Reshaping a nanobody against a Roseovarius DUF465 protein

The starting design was a nanobody of 120 residues, seated against the helices and neighboring loops of a DUF465 domain-containing protein from Roseovarius. All structures and binding outcomes here were predicted by a model, and none was measured in an experiment.

Target sequence: MSQLPKEFYDEFPDHADQIKKLEAENPDFRAKALRYHELQRAAHRAEMDEEPQSQEADVEMMKERDTMRDELMRHIMI

Starting nanobody: QVQLQESGGGLVQAGGSLRLSCAASGSTLSNSPVGWYRQAPGKEREFVAGILSNDDTHYADSVKGRFTISRDNDTVYLQMNSLKPEDTAVYYCAAYVPDPDGRNIPHTYWGQGTQVTVSS

The predicted pose of the binder on its target:
Amino acid sequence: MSQLPKEFYDEFPDHADQIKKLEAENPDFRAKALRYHELQRAAHRAEMDEEPQSQEADVEMMKERDTMRDELMRHIMI
Amino acid sequence: QVQLQESGGGLVQAGGSLRLSCAASGSTLSNSPVGWYRQAPGKEREFVAGILSNDDTHYADSVKGRFTISRDNDTVYLQMNSLKPEDTAVYYCAAYVPDPDGRNIPHTYWGQGTQVTVSS
């Protein structure tokens, strides 16, 4: 069973218990949470201009990130 | 920082309607997931309705078909129709703001709540 990085829980500080339950019970949630975390780190590097990419690639990455966040929030809000 | 304010609560007879509003100061709700929750005395807070950043909506089974969540610019609404005495509770809006400082320091922000009382 893989654990999500601490930084992920810091993004959802009011939802830690729900996230731990979802992570244990829902493999699709865990996969999406890991993907979202990767995309957040990539977005941070692009914002800091540390890994230059095309504007189209950056926009597409941030769109995927936002889609993953909505999918996560669909579970977390309930 | 970000502050949420609920409004529209009050006393209404069973079968009646109310419209709750949730607005933010210090940020925008136009792209934030927002949820309505309620808590009756002696009970746990429960989810009522939610709207995601893409405007997809979700409802608790107990309110489905009677309540409608919507967003208009920076204001999120909960239209409550066919109200029942069991809908009596303090209603809270909560907004997830994923990047309020531009450095991934997100918060879930809560309003102070608005009382809804449904008399029989």

Numbering runs sequentially along each chain. In the nanobody's CDR2 loop, Leu52 lay against target Asp70, Met73 and Arg74. Ser53 and Asn54 hydrogen-bonded to that aspartate, while Asp56 formed a salt bridge with the arginine and His58 rested against it. Pro33 in CDR1 touched target Met73, and framework residues Tyr37 and Phe47 met target Met77 and Ile78, respectively. CDR3 reached target Glu11, Phe12, His15, Arg69 and Met73.

Each round began from the best design so far, called the parent sequence. The first replacement was Asp55→Gly, at a CDR2 position with no lasting target contact. Computed binding was essentially unchanged, and the parent stayed. Glycine made no contact either, suggesting that this side chain contributed little.

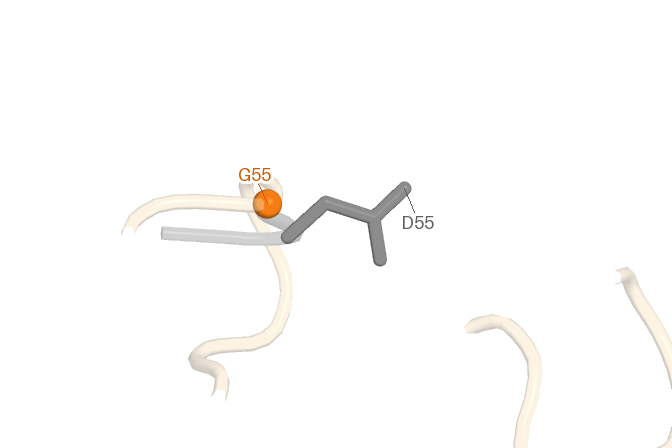
Asp55→Gly, with no target residue near enough to draw; close-ups show the old side chain in gray, the new in orange and target residues in blue. Each close-up shows one of several predicted models, with close polar atoms joined by dashes; the description keeps to bonds found in a majority of the models.

Round two tried Pro98→Glu in CDR3, where the proline only grazed target Arg69. The variant scored level with the parent and was not kept. Glutamate formed salt bridges with target Arg65 and Arg69 and a hydrogen bond to Tyr36, but also sat near the target's negatively charged Asp66. That repulsion, plus the cost of stripping water from charged groups, may have offset the gains.

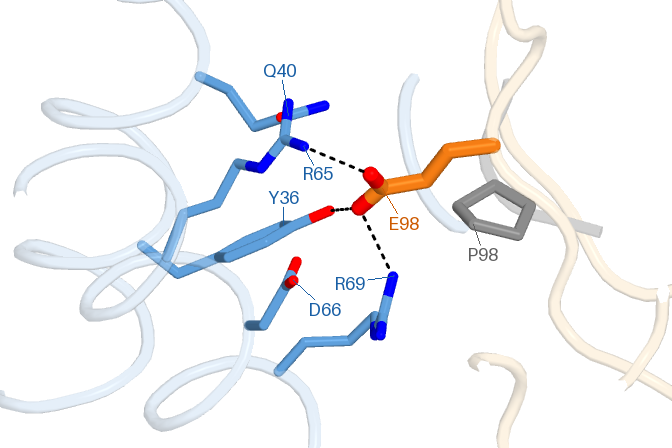
Pro98→Glu with target Tyr36, Gln40, Arg65, Asp66 and Arg69.

Next came Val34→Pro in CDR1, replacing a residue that brushed target Met77. Computed binding held steady, so valine remained. The proline had no stable contact, and the nanobody shifted, losing some contacts with target Met73 and Met77 while gaining others with Pro13, Glu71 and Arg74. The exchange seemed roughly even.

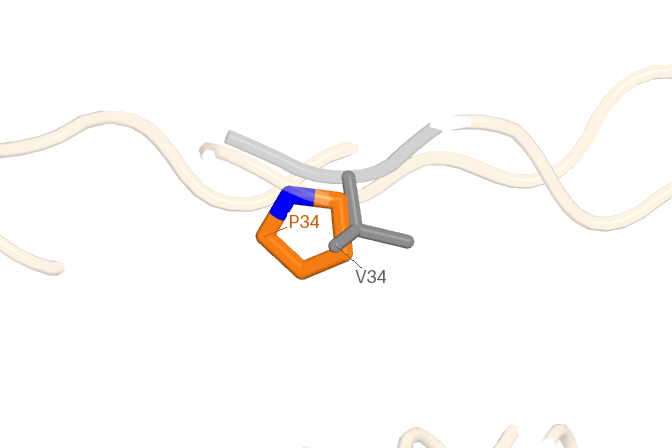
Val34→Pro, with the old binder laid onto the new pose and no target residue close enough to show.

Ser53→Tyr, in round four, altered a residue that hydrogen-bonded to target Asp70 through both backbone and side chain. The variant was expected to bind about as well as the parent, which was retained. Tyrosine gave up those bonds and leaned on target Arg69 and Met73, so packing may have compensated.

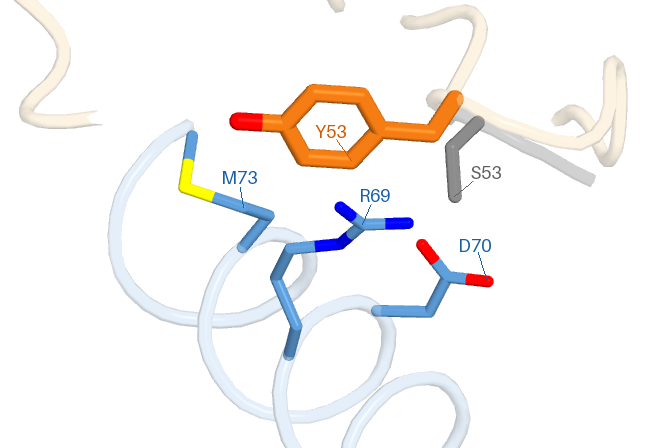
Ser53→Tyr beside target Arg69, Asp70 and Met73.

Round five combined Val34→Ala, Ser53→Lys and Tyr96→His. Besides the valine by target Met77 and the serine on Asp70, this involved a CDR3 tyrosine that bonded to the backbone of target Glu11 and lay against Phe12, Arg69 and Met73. Computed binding went down, and the set was dropped. The model could not place the variant reliably, and no single replacement could be blamed.

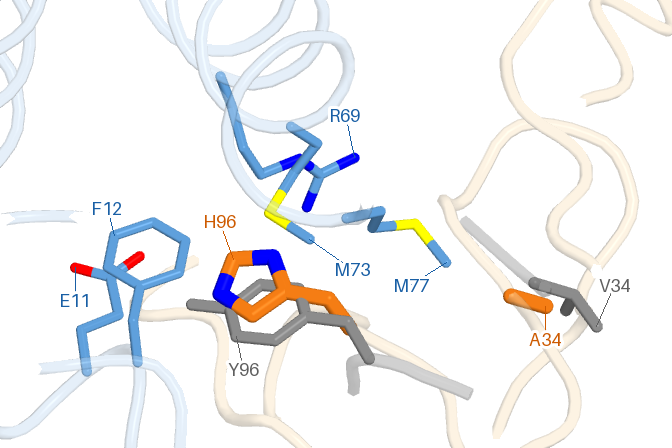
Tyr96→His and Val34→Ala with target Glu11, Phe12, Arg69, Met73 and Met77.

Round six returned to the serine bonded to target Asp70, with Ser53→Ile. The score did not appreciably move, nor did the parent change. Isoleucine rested against the aspartate without hydrogen-bonding to it. Together with the tyrosine result, this suggested that the serine's bonds were dispensable.

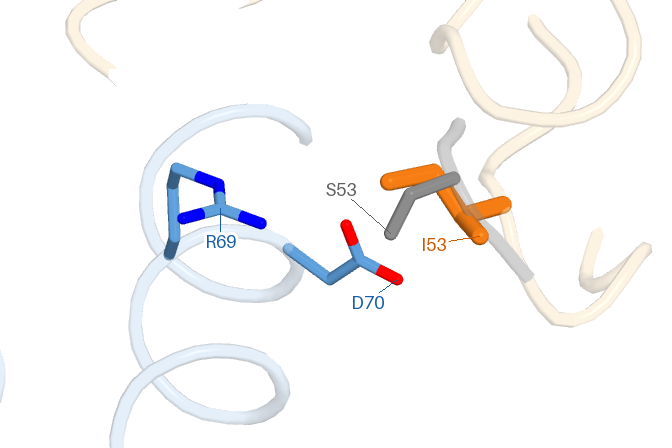
Ser53→Ile next to target Arg69 and Asp70.

In round seven, Val34→Tyr, Leu52→Lys and Tyr96→Leu changed the valine near target Met77, the leucine across Asp70, Met73 and Arg74, and the tyrosine spanning Glu11, Phe12, Arg69 and Met73. This variant was far inferior by the score and was discarded. No dependable binding arrangement emerged. A lysine beside the target's methionine and arginine could plausibly be unfavorable, but its effect was not isolated.

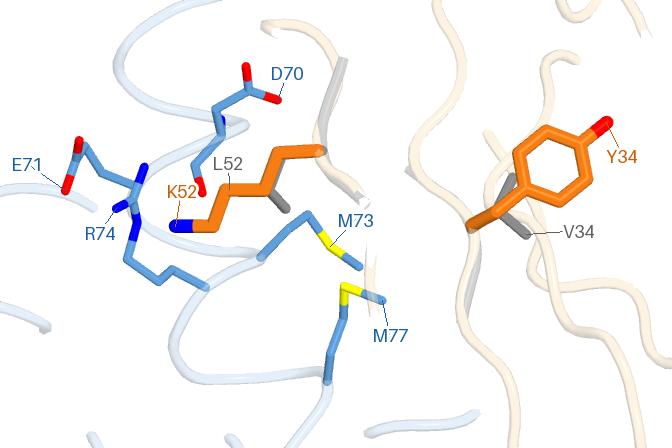
Leu52→Lys and Val34→Tyr, laid onto the earlier design's pose, with target Asp70, Glu71, Met73, Arg74 and Met77.

Round eight brought Gly35→Met, Ile51→Glu and Leu52→Glu. The glycine skimmed target Met77, the isoleucine had no regular contact, and the leucine covered target Asp70, Met73 and Arg74. Computed binding fell sharply, leaving the parent in place. The model found no convincing position for the variant. Added bulk at 35 or charge at normally greasy positions could each have contributed.

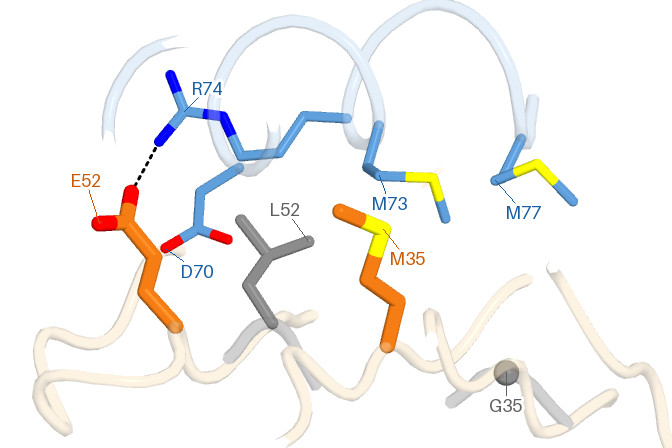
Leu52→Glu and Gly35→Met with target Asp70, Met73, Arg74 and Met77.

Pro33→Asp followed alone, at the CDR1 residue resting on target Met73. The variant was expected to be a much weaker binder and was set aside. Its placement was too uncertain to read contacts from. Aspartate probably suited the methionine poorly and may have been repelled by nearby target Asp70; losing proline's rigidity could also have mattered.

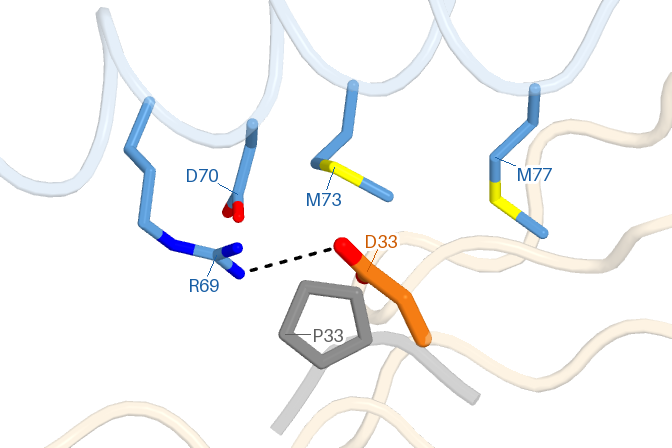
Pro33→Asp among target Arg69, Asp70, Met73 and Met77.

Round ten tested Pro106→His in CDR3, where proline lay against target Glu11. Computed binding went up, and this became the parent sequence. Histidine made a backbone-to-backbone hydrogen bond with that glutamate and touched target Phe12. Proline lacks a backbone NH, so replacing it may have enabled the bond. The nanobody also shifted, bringing its Pro33 and His58 onto target Met77.

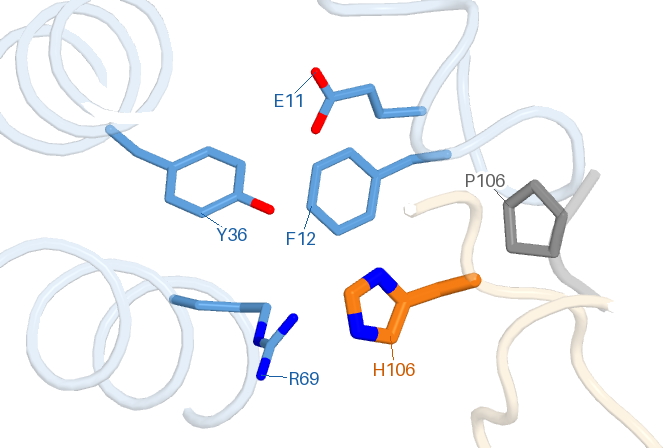
Pro106→His with target Glu11, Phe12, Tyr36 and Arg69, the old binder laid onto the new pose.

Tyr96→His was then tried by itself, the tyrosine now lying against target His15, Met73 and Met77. The score showed no real difference, and tyrosine stayed. Histidine still touched both methionines and hydrogen-bonded to target His15, so a smaller ring apparently sufficed in this parent.

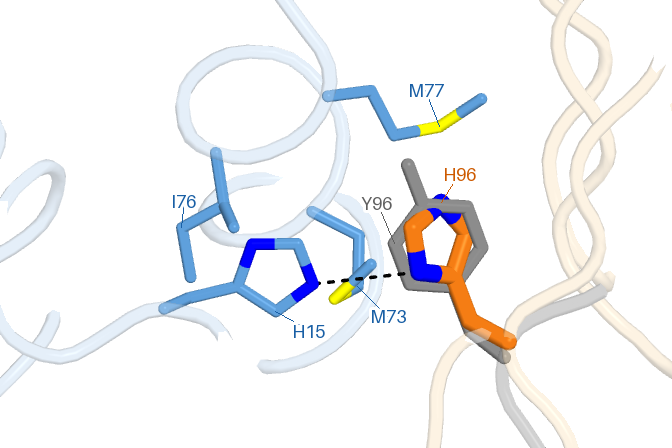
Tyr96→His with target His15, Met73, Ile76 and Met77.

Round twelve made Asn104→Ile, at a CDR3 residue with only glancing contact with target Glu11 and Gln40. Computed binding stayed about the same, and the replacement was not adopted. Isoleucine settled against the glutamate, a charged partner that presumably offered little to a greasy side chain.

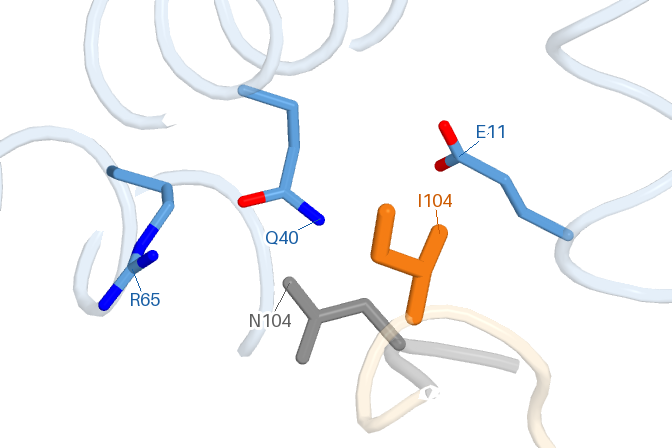
Asn104→Ile near target Glu11, Gln40 and Arg65.

Round thirteen joined Leu52→Val, Asp56→Glu and Ile105→Gln. The leucine spanned target Asp70, Met73 and Arg74, the aspartate paired with Arg74, and the CDR3 isoleucine touched Pro13. The result was inferior by the score, so the parent stood. Valine reached only target Asp70, glutamate lost the salt bridge and approached the like-charged Glu71, and glutamine bonded to the backbone of Asp10. Lost packing and charge repulsion were both plausible causes.

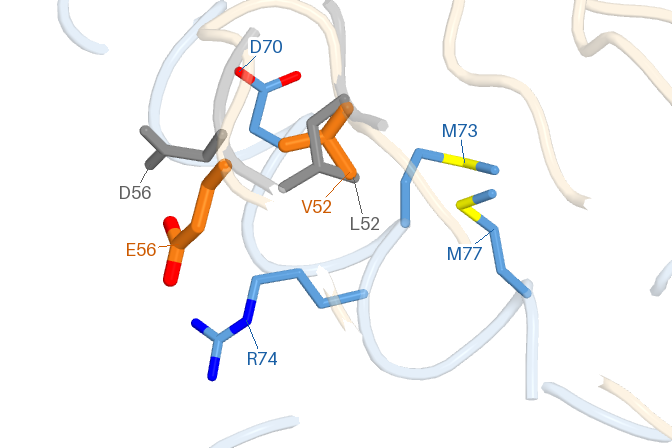
Leu52→Val and Asp56→Glu with target Asp70, Met73, Arg74 and Met77.

In round fourteen the replacements were His58→Phe, Val97→Ile and Pro98→Leu. The histidine lay against target Arg74, Met77 and Ile78, while neither CDR3 residue had a persistent contact. The variant was expected to be a stronger binder, and all three were carried forward. Phenylalanine kept the same partners, and the other two still made no regular contact. A less polar ring may have suited that largely greasy patch, or CDR3 may have changed subtly; the effects could not be separated.

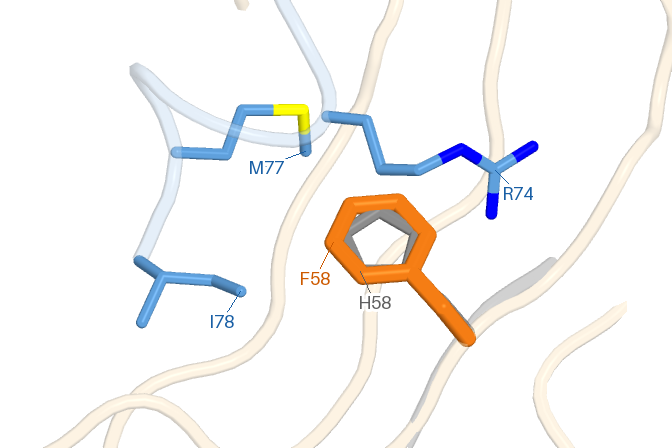
His58→Phe against target Arg74, Met77 and Ile78.

His106→Leu, in round fifteen, changed the residue that bonded to target Glu11 through its backbone and touched Phe12 and Arg69. Computed binding rose, giving a new parent. Leucine preserved the backbone bond and the phenylalanine contact while trading target Arg69 for Met73. A nonpolar side chain likely fitted better between phenylalanine and methionine.

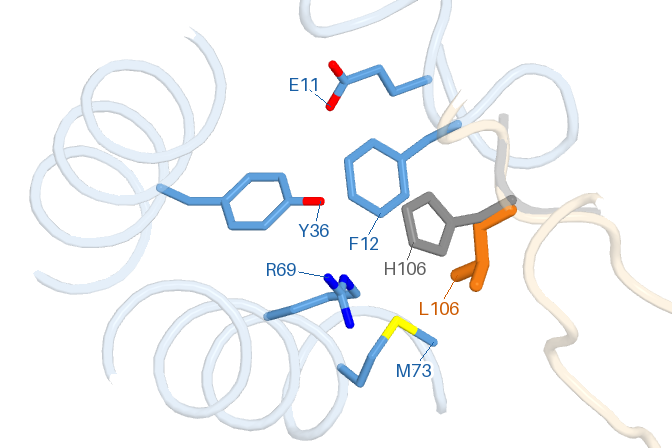
His106→Leu with target Glu11, Phe12, Tyr36, Arg69 and Met73.

Round sixteen tried Leu52→Asn, again at the leucine over target Asp70, Met73 and Arg74. Computed binding dropped steeply, and leucine was kept. The model could no longer seat the nanobody with confidence. Asparagine is similar in size but polar, which pointed to a need for nonpolar packing here, consistent with the earlier losses involving lysine, glutamate and the shorter valine.

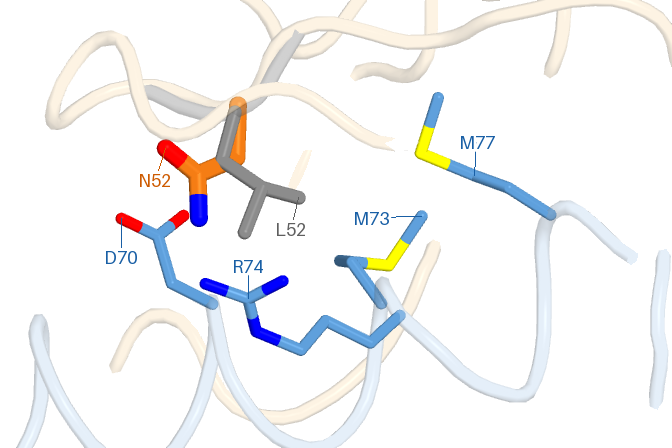
Leu52→Asn, laid onto the earlier design's pose, with target Asp70, Met73, Arg74 and Met77.

Round seventeen combined Thr57→Leu, Phe58→Tyr and Ile105→Tyr. The threonine grazed target Arg74, the phenylalanine covered Arg74, Met77 and Ile78, and the isoleucine touched Pro13. The variant was expected to be a weaker binder and was not taken up. Leu57 made no stable contact, Tyr58 retained only target Ile78, and Tyr105 lay against target Asp10 and Glu11 instead of Pro13. Reduced nonpolar packing may explain the decline, though no replacement was tested alone.

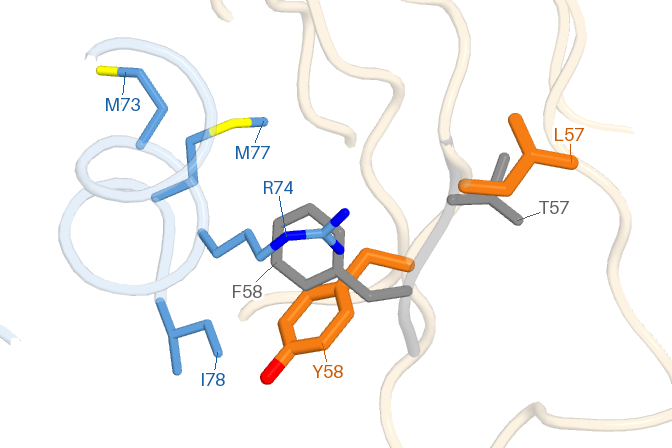
Phe58→Tyr and Thr57→Leu with target Met73, Arg74, Met77 and Ile78.

The best design was therefore the one from round fifteen, carrying His58→Phe, Val97→Ile, Pro98→Leu and Pro106→Leu. It was far superior to the start by the score, with a moderately confident predicted interface in which Leu98 now touched target Arg69.

Final nanobody: QVQLQESGGGLVQAGGSLRLSCAASGSTLSNSPVGWYRQAPGKEREFVAGILSNDDTFYADSVKGRFTISRDNDTVYLQMNSLKPEDTAVYYCAAYILDPDGRNILHTYWGQGTQVTVSS

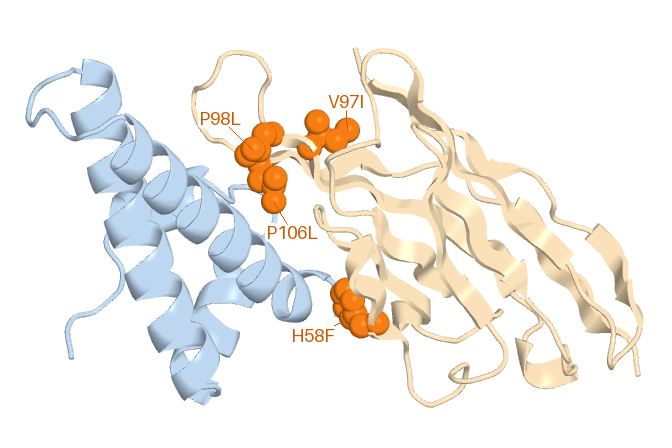
The final complex, with the target in pale blue, the nanobody in pale orange and side chains that differ from the start as orange spheres.

Overall, the predictions favored nonpolar cover for target Phe12, Met73, Met77 and Ile78. On the nanobody, that meant keeping Pro33 and Leu52, a ring at 96, and probably phenylalanine at 58. Position 106 did best with leucine, which combined greasy packing with a backbone bond to target Glu11. Around this core, the best design kept CDR2 hydrogen bonds to target Asp70, the Asp56 salt bridge to target Arg74, and Ile105 against target Pro13, although position 53 tolerated tyrosine or isoleucine. The predictions argued against aspartate at 33 and asparagine at 52, and less directly against charged or shorter residues at 52. Extra contacts at the edge, even salt bridges, did not by themselves raise computed binding.